Interviewer: The target is the bacterial protein ApaG: MSEATTRDIRVIVQSQYLPAQSDPPHCWFFVYQVTIDNLSQDPVQLLSREWVITDGEGHTERVRGPGVVGQQPRIDPGETFQYVSGCPLSTPIGTMGGNYTMRLDNGDTFAATIGTFVLKDPMSMN

The starting minibinder is: EKKDYQMSPKANKKFLEFGKEMGNIELIFEAAGEYLKILPEDSKNLSEEELEAKEEEYEKKAEKINKRMKQ

Structure prediction before any mutation:
Amino acid sequence: MSEATTRDIRVIVQSQYLPAQSDPPHCWFFVYQVTIDNLSQDPVQLLSREWVITDGEGHTERVRGPGVVGQQPRIDPGETFQYVSGCPLSTPIGTMGGNYTMRLDNGDTFAATIGTFVLKDPMSMN
Amino acid sequence: EKKDYQMSPKANKKFLEFGKEMGNIELIFEAAGEYLKILPEDSKNLSEEELEAKEEEYEKKAEKINKRMKQ
Repeated sequence: MSEATTRDIRVIVQSQYLPAQSDPPHCWFFVYQVTIDNLSQDPVQLLSREWVITDGEGHTERVRGPGVVGQQPRIDPGETFQYVSGCPLSTPIGTMGGNYTMRLDNGDTFAATIGTFVLKDPMSMN
Repeated sequence: EKKDYQMSPKANKKFLEFGKEMGNIELIFEAAGEYLKILPEDSKNLSEEELEAKEEEYEKKAEKINKRMKQ
């Protein structure tokens, strides 16, 4: 789990290892739910995501894409947006983190932080 | 293999609604995880129009997973 707040945009992530969808030693599959709370007074538009994914051997991969789950949601003051997605790792442990690019109605953008969280097979000895 | 899986908007909504109905985030994770692993690789790079054309199919797949896990 992680939680980070940037300009009163709160990003919470919860994750889980899914053994039934994994194939050790080739793949460890994780799912995560993102909760984005707009605690500010300004609407924001989520434009894009960047994930920084590090495996247990220290190899880091950066993944960027427009929106989330096929959407660029507008999140009004006091509103919450949630979505679920997944990430495979080539090791039984790793991390995820990153940012969302948010746009204000005046056209300015900023990066809302996604706090780094650990992905781990709970049966892993490390 | 892709590191950042993405599901369709309607499928996402179905899994979140399922979680609220059941009061259990772990069921969301299991249902969504199954859905994400059965998606064809090429469906993950669809255009907006192509995704819209398939959205009903994706919604039905999510609903089927949710119904099975409810039992």

Designer: Every structure and outcome here is a computed prediction, not a measurement.

Interviewer: Binder N12, in helix 1, rests against target V69 and Y83 and hydrogen-bonds to the backbone of target Q82 and V84. Does N12D send binding up, down or flat?

Designer: Far down, by prediction, and no reliable pose emerges. Aspartate has asparagine's shape but carries a charge and cannot donate hydrogen bonds, so it probably fails to pair with that backbone.

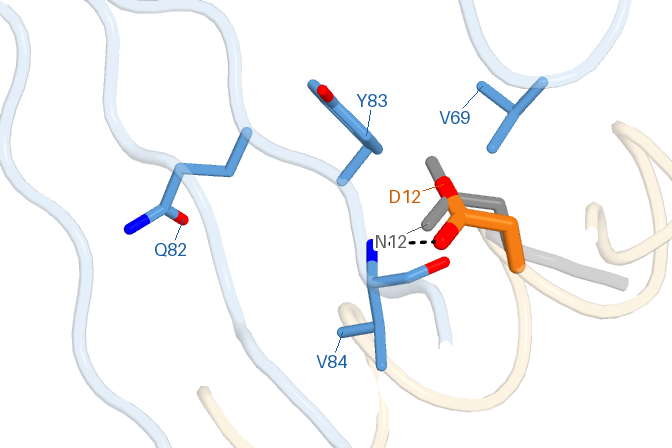
N12D, with the old side chain in gray, the new one in orange, and target V69, Q82, Y83 and V84 in blue. The close-ups each come from a single predicted structure, whose polar contacts are dashed; the text counts only contacts that most of the models share.

Interviewer: D4, in the binder's opening loop, forms a salt bridge with target R49, hydrogen-bonds to target Y32 and touches target V63. How does D4E affect recognition?

Designer: Predicted recognition suffers, and the binder's placement becomes uncertain. The charge is unchanged, so glutamate's extra carbon may push the acid out of line with its partners.

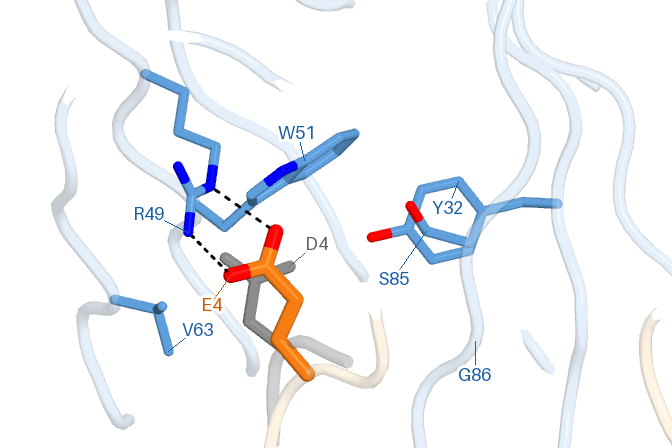
D4E among target Y32, R49, W51 and V63.

Interviewer: Binder E34, in helix 2, only grazes target Q21. Any benefit from E34L?

Designer: None. It is a large predicted liability, with no dependable pose. So faint a contact doesn't explain that, though leucine may be poorly suited to a site open to water.

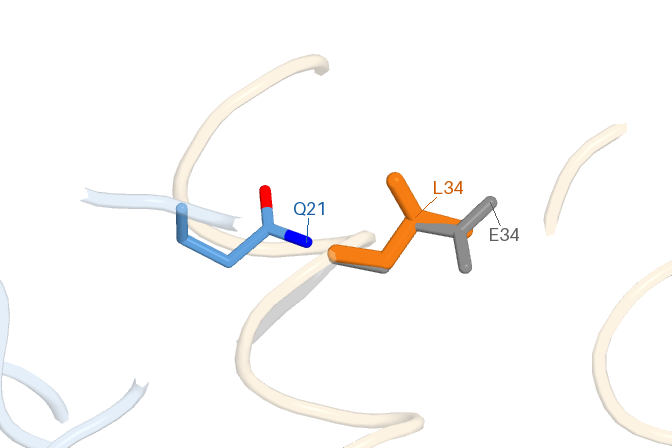
E34L beside target Q21.

Interviewer: What happens with N12L, replacing the binder amide that bonds to the backbone of target Q82 and V84?

Designer: Predicted binding deteriorates sharply, and the complex is unresolved. Leucine is similar in size but its side chain forms no hydrogen bonds, suggesting that filling the space is not enough.

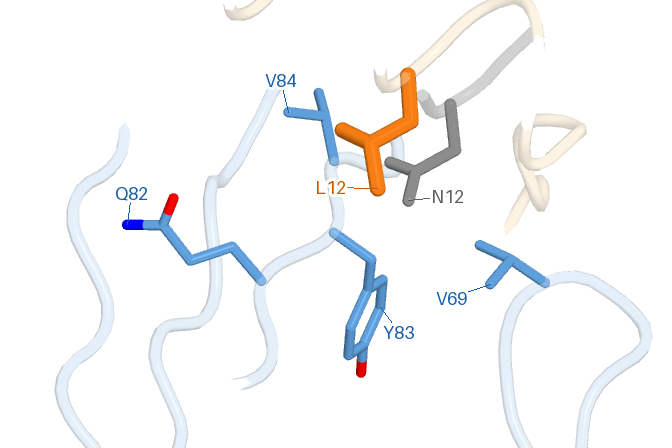
N12L with target V69, Q82, Y83 and V84.

Interviewer: Binder A32, in helix 2, sits against target V84. Does A32L bring stronger binding?

Designer: No, modelled binding weakens greatly, without a convincing pose. The helix lies close to the target's strands here, and leucine probably needs more room than there is.

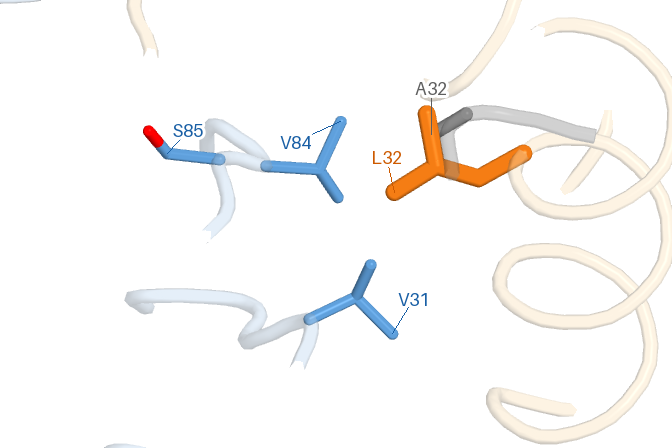
A32L facing target V31, V84 and S85.

Interviewer: Next door, binder G33 brushes target L18, Q21, F29 and V31. Up, down or flat for G33W?

Designer: Steeply down in the prediction, with no trustworthy placement. Glycine may let the helix approach closely, where tryptophan would wedge it away. The starting sequence remains the working design.

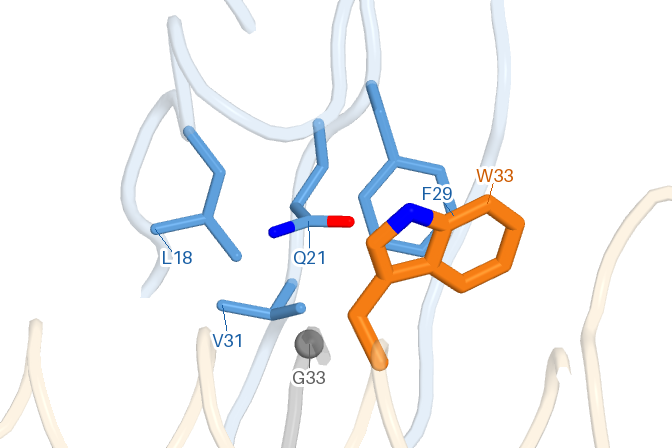
G33W among target L18, Q21, F29 and V31.

Interviewer: Binder N66, in helix 3, has no consistent contact with the target. What does N66L do to recognition?

Designer: Predicted recognition improves, and N66L enters the working design. Leucine makes no steady contact either, and binder A32 eases off target V84, so the contacts don't explain the gain. Leucine favors helices more than asparagine does and might stabilize the binder's fold.

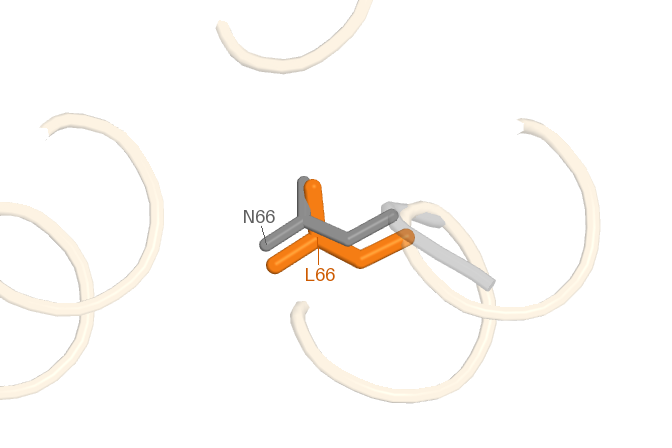
N66L, with no target residue near enough to show.

Interviewer: Binder A32 now only skims target V84. Any benefit from A32V?

Designer: No predicted benefit or harm, so alanine stays. Valine packs against target V84, as does binder M7. The site seems to accommodate a small increase in bulk, though not leucine's longer reach.

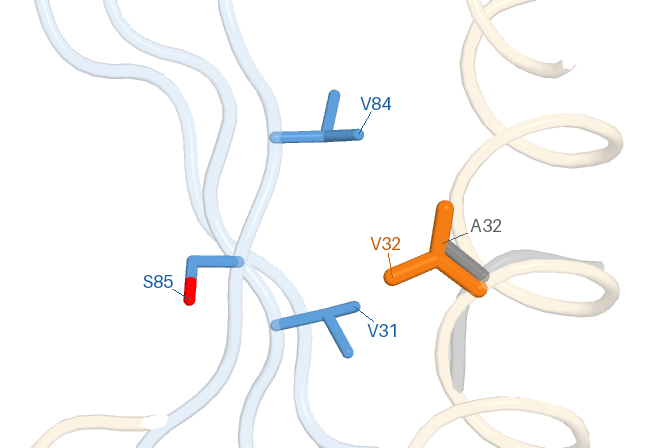
A32V facing target V31, V84 and S85.

Interviewer: Binder N12 still lies against target V69 and Y83, bonded to the nearby backbone. What happens with N12I?

Designer: Binding is expected to deteriorate badly, and no clear pose forms. Like leucine, isoleucine offers only hydrocarbon where the target's backbone apparently needs a polar partner.

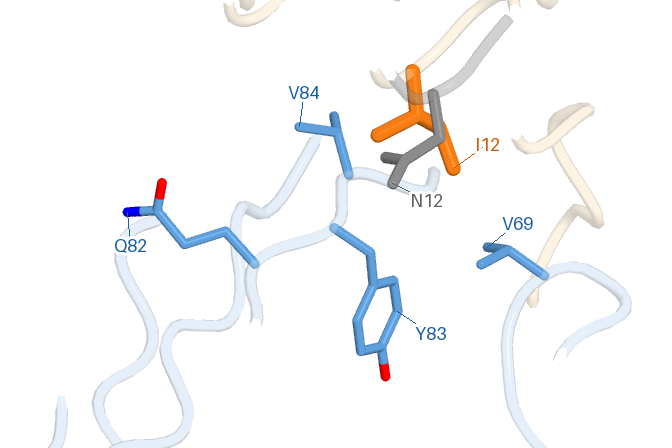
N12I with target V69, Q82, Y83 and V84.

Interviewer: The binder's F29, in helix 2, spreads across target Q14, S15, Q16, V31, Y32 and Q33. Does F29I strengthen binding?

Designer: No, computed binding is far weaker and the pose is in doubt. A short, branched side chain probably cannot cover two strands as the flat ring does.

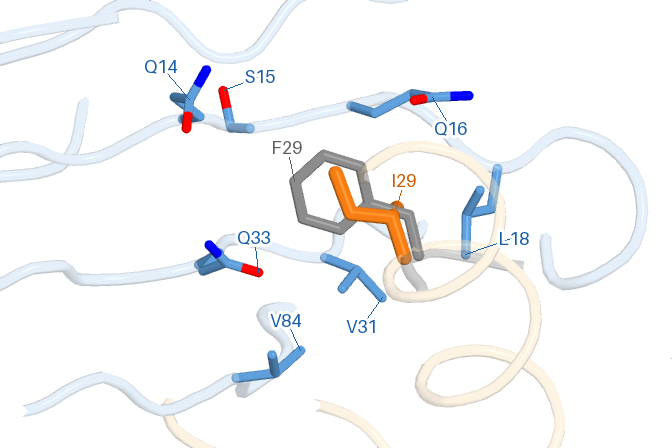
F29I over target Q14, S15, Q16, V31 and Q33.

Interviewer: Binder I28, also in helix 2, just reaches target Q33 and V84. Up, down or flat for I28M?

Designer: Far up, by prediction, and the working design takes it. Methionine settles onto target V84, while binder L16 gains contact with target Q33 and binder E26 with target Q16. The longer, flexible chain probably reaches the hydrophobic surface more easily and may help both helices seat.

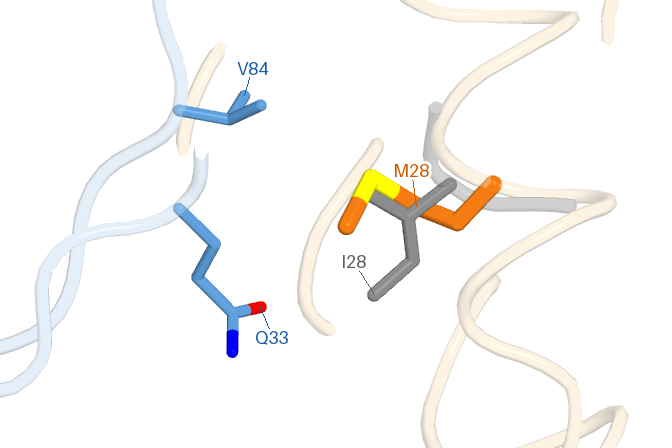
I28M beside target Q33 and V84.

Interviewer: With binder E26 now leaning on target Q16, how does E26D affect recognition?

Designer: Predicted recognition looks essentially the same, and glutamate stays. The shorter aspartate keeps the charge but hardly reaches target Q16, suggesting that this contact contributes little.

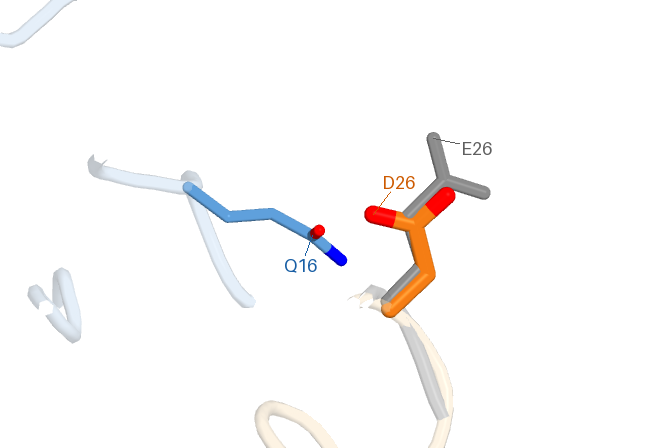
E26D beside target Q16.

Interviewer: Binder E34 still has just its glancing contact with target Q21. Any benefit from E34G?

Designer: None, it is a predicted liability. Glycine grazes the same residue, so the contacts offer no explanation. Since leucine also lost ground, glutamate may help through its charge or by supporting the binder's own structure.

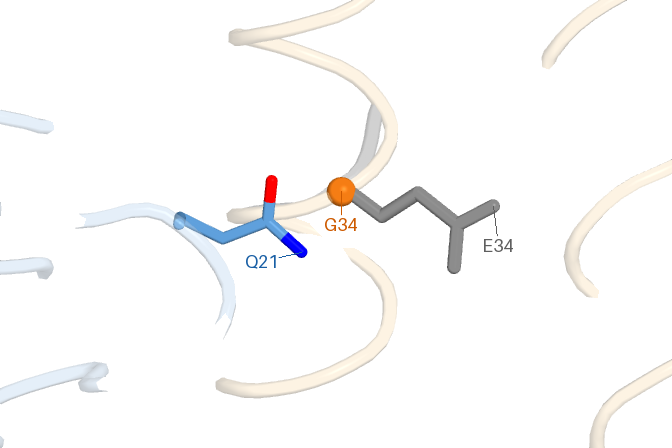
E34G beside target Q21.

Interviewer: What happens with F29W, at the binder ring covering target Q14 to Q16, V31 to Q33 and now V84?

Designer: Modelled binding stays level, so phenylalanine remains. Tryptophan touches target Q14, Q16, V31 and Q33 and hydrogen-bonds to that last glutamine. However, it gives up the ring's other contacts, and binder L16, I25 and E26 lose packing on target Q33, Q14 and Q16 respectively. The gains and losses plausibly cancel.

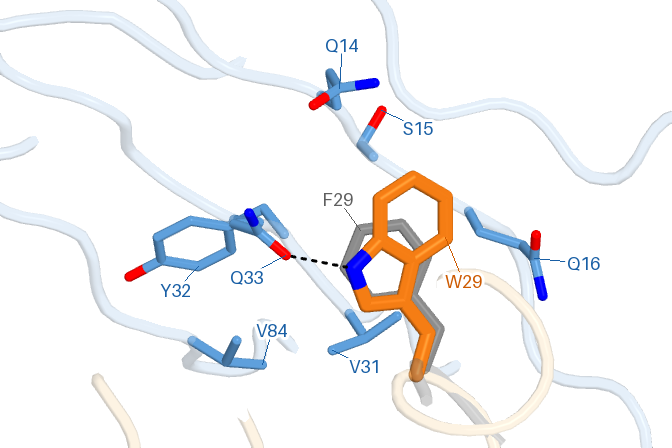
F29W over target Q14, Q16, V31, Q33 and V84.

Interviewer: Does N12R, replacing the binder's link to the backbone of target Q82 and V84, give stronger binding than the working design?

Designer: No, predicted binding weakens greatly. Arginine lies against target F81 and Y83 and keeps the bond to target Q82, but loses the one to V84. Binder D4 also loses target V63, and binder Q6 loses its packing on target R49 and its bond to target V69. The long side chain seems to disturb the opening loop as well as its own site.

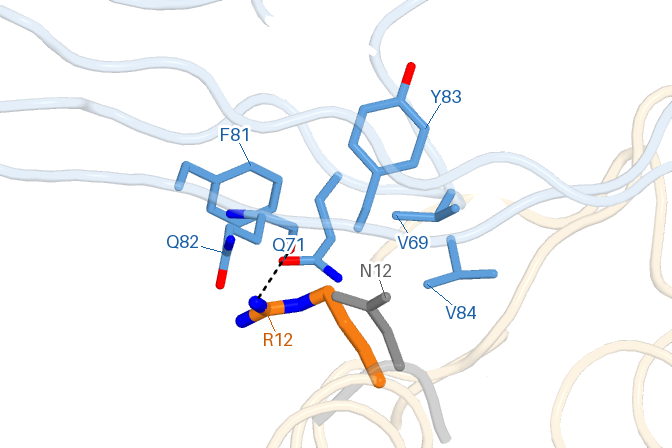
N12R among target V69, F81, Q82, Y83 and V84.

Interviewer: In that loop, binder K2 lightly touches target P88. What is the effect of K2I on recognition?

Designer: Essentially none is predicted, and lysine stays. Isoleucine touches target P88 just as lightly, while binder K3 gains contact with target V63 and binder D4 a hydrogen bond to target Y32. This side chain is probably too peripheral to matter much.

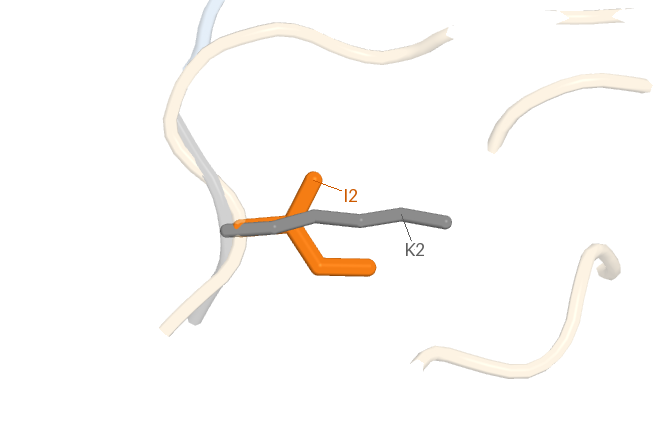
K2I, with no target residue close enough to draw.

Interviewer: Any benefit from F29D, putting an acid where the binder's ring spans the target strands around Q16 and V31?

Designer: None. It is a severe predicted liability, with no credible pose. Aspartate removes the broad ring and brings charge near hydrophobic target V31 and V84, where shedding its water is probably costly.

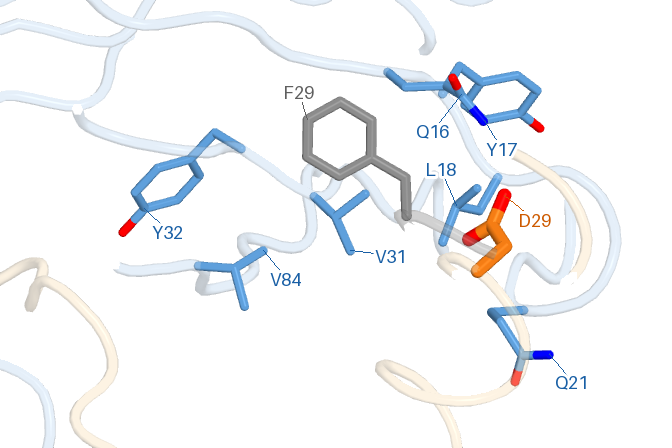
F29D laid onto the earlier design's pose, near target Q16, L18, V31, Y32 and V84.

Interviewer: What happens when K2G removes the binder side chain at the position skirting target P88?

Designer: Binding is expected to stay level, so the swap isn't kept. Glycine brushes target V63, and binder D4 shifts its packing from target V63 to W51. The loop's tip seems able to adjust at little cost.

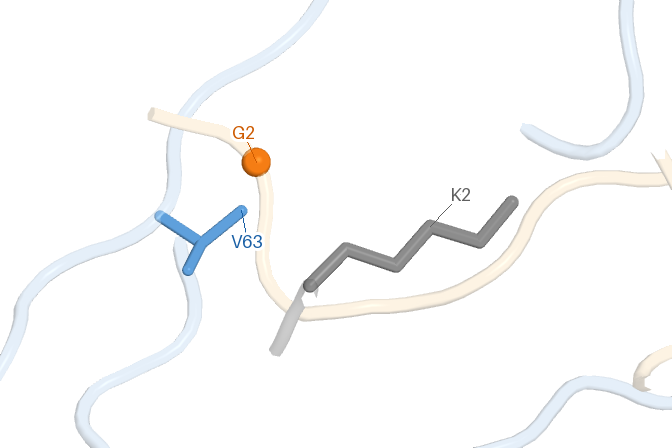
K2G near target V63, with the old binder laid onto the new pose.

Interviewer: Binder P40, in helix 2, makes no lasting contact with the target. Does P40Y bring stronger binding?

Designer: Yes, stronger binding is predicted, and it joins the working design. Tyrosine lies against target F29 and P88. Binder Q6 also gains packing on target V69, and binder K37 hydrogen-bonds to the backbone of target Q21. The ring probably extends the interface onto a hydrophobic patch that proline couldn't reach.

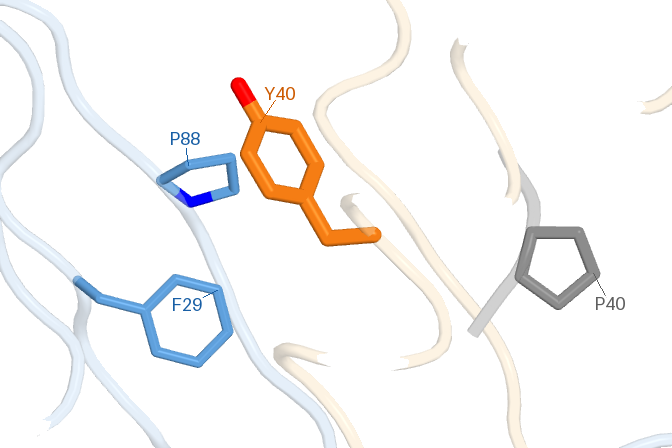
P40Y beside target F29 and P88, with the old binder laid onto the new pose.

Interviewer: Which design ranks highest overall?

Designer: The one carrying N66L, I28M and P40Y, whose predicted binding is far better than the start's: EKKDYQMSPKANKKFLEFGKEMGNIELMFEAAGEYLKILYEDSKNLSEEELEAKEEEYEKKAEKILKRMKQ

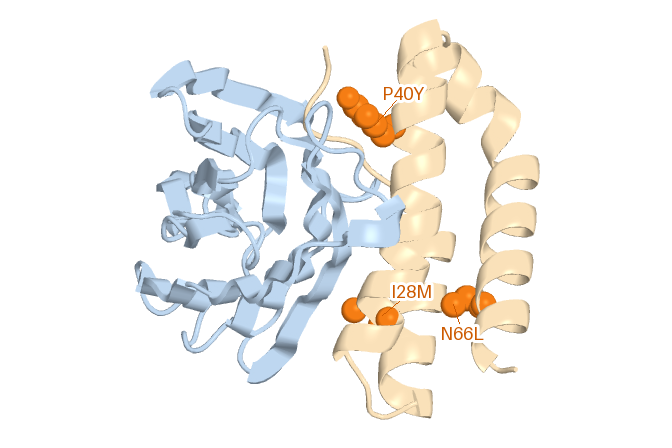
The whole final complex, with the target pale blue, the binder pale orange and the side chains that differ from the start as orange spheres.

Interviewer: What does this target want from a binder?

Designer: The predictions favor precisely sized polar groups in the opening loop and helix 1. Binder N12 bonds to the backbone of target Q82 and V84, and its acidic, basic and hydrophobic replacements all fare far worse. At binder position 4, opposite target R49, aspartate is preferred to glutamate.

Along helix 2, they favor an aromatic ring at binder position 29 across the target's strands, methionine at 28 against target V84, and tyrosine at 40 against target F29 and P88. Away from the interface, they prefer leucine to asparagine at 66.

They argue for keeping binder positions 32 and 33 small, avoiding leucine at the first and tryptophan at the second, and for retaining binder E34 despite its faint contact. Binder positions 2 and 26 tolerate the swaps tried, with no predicted gain.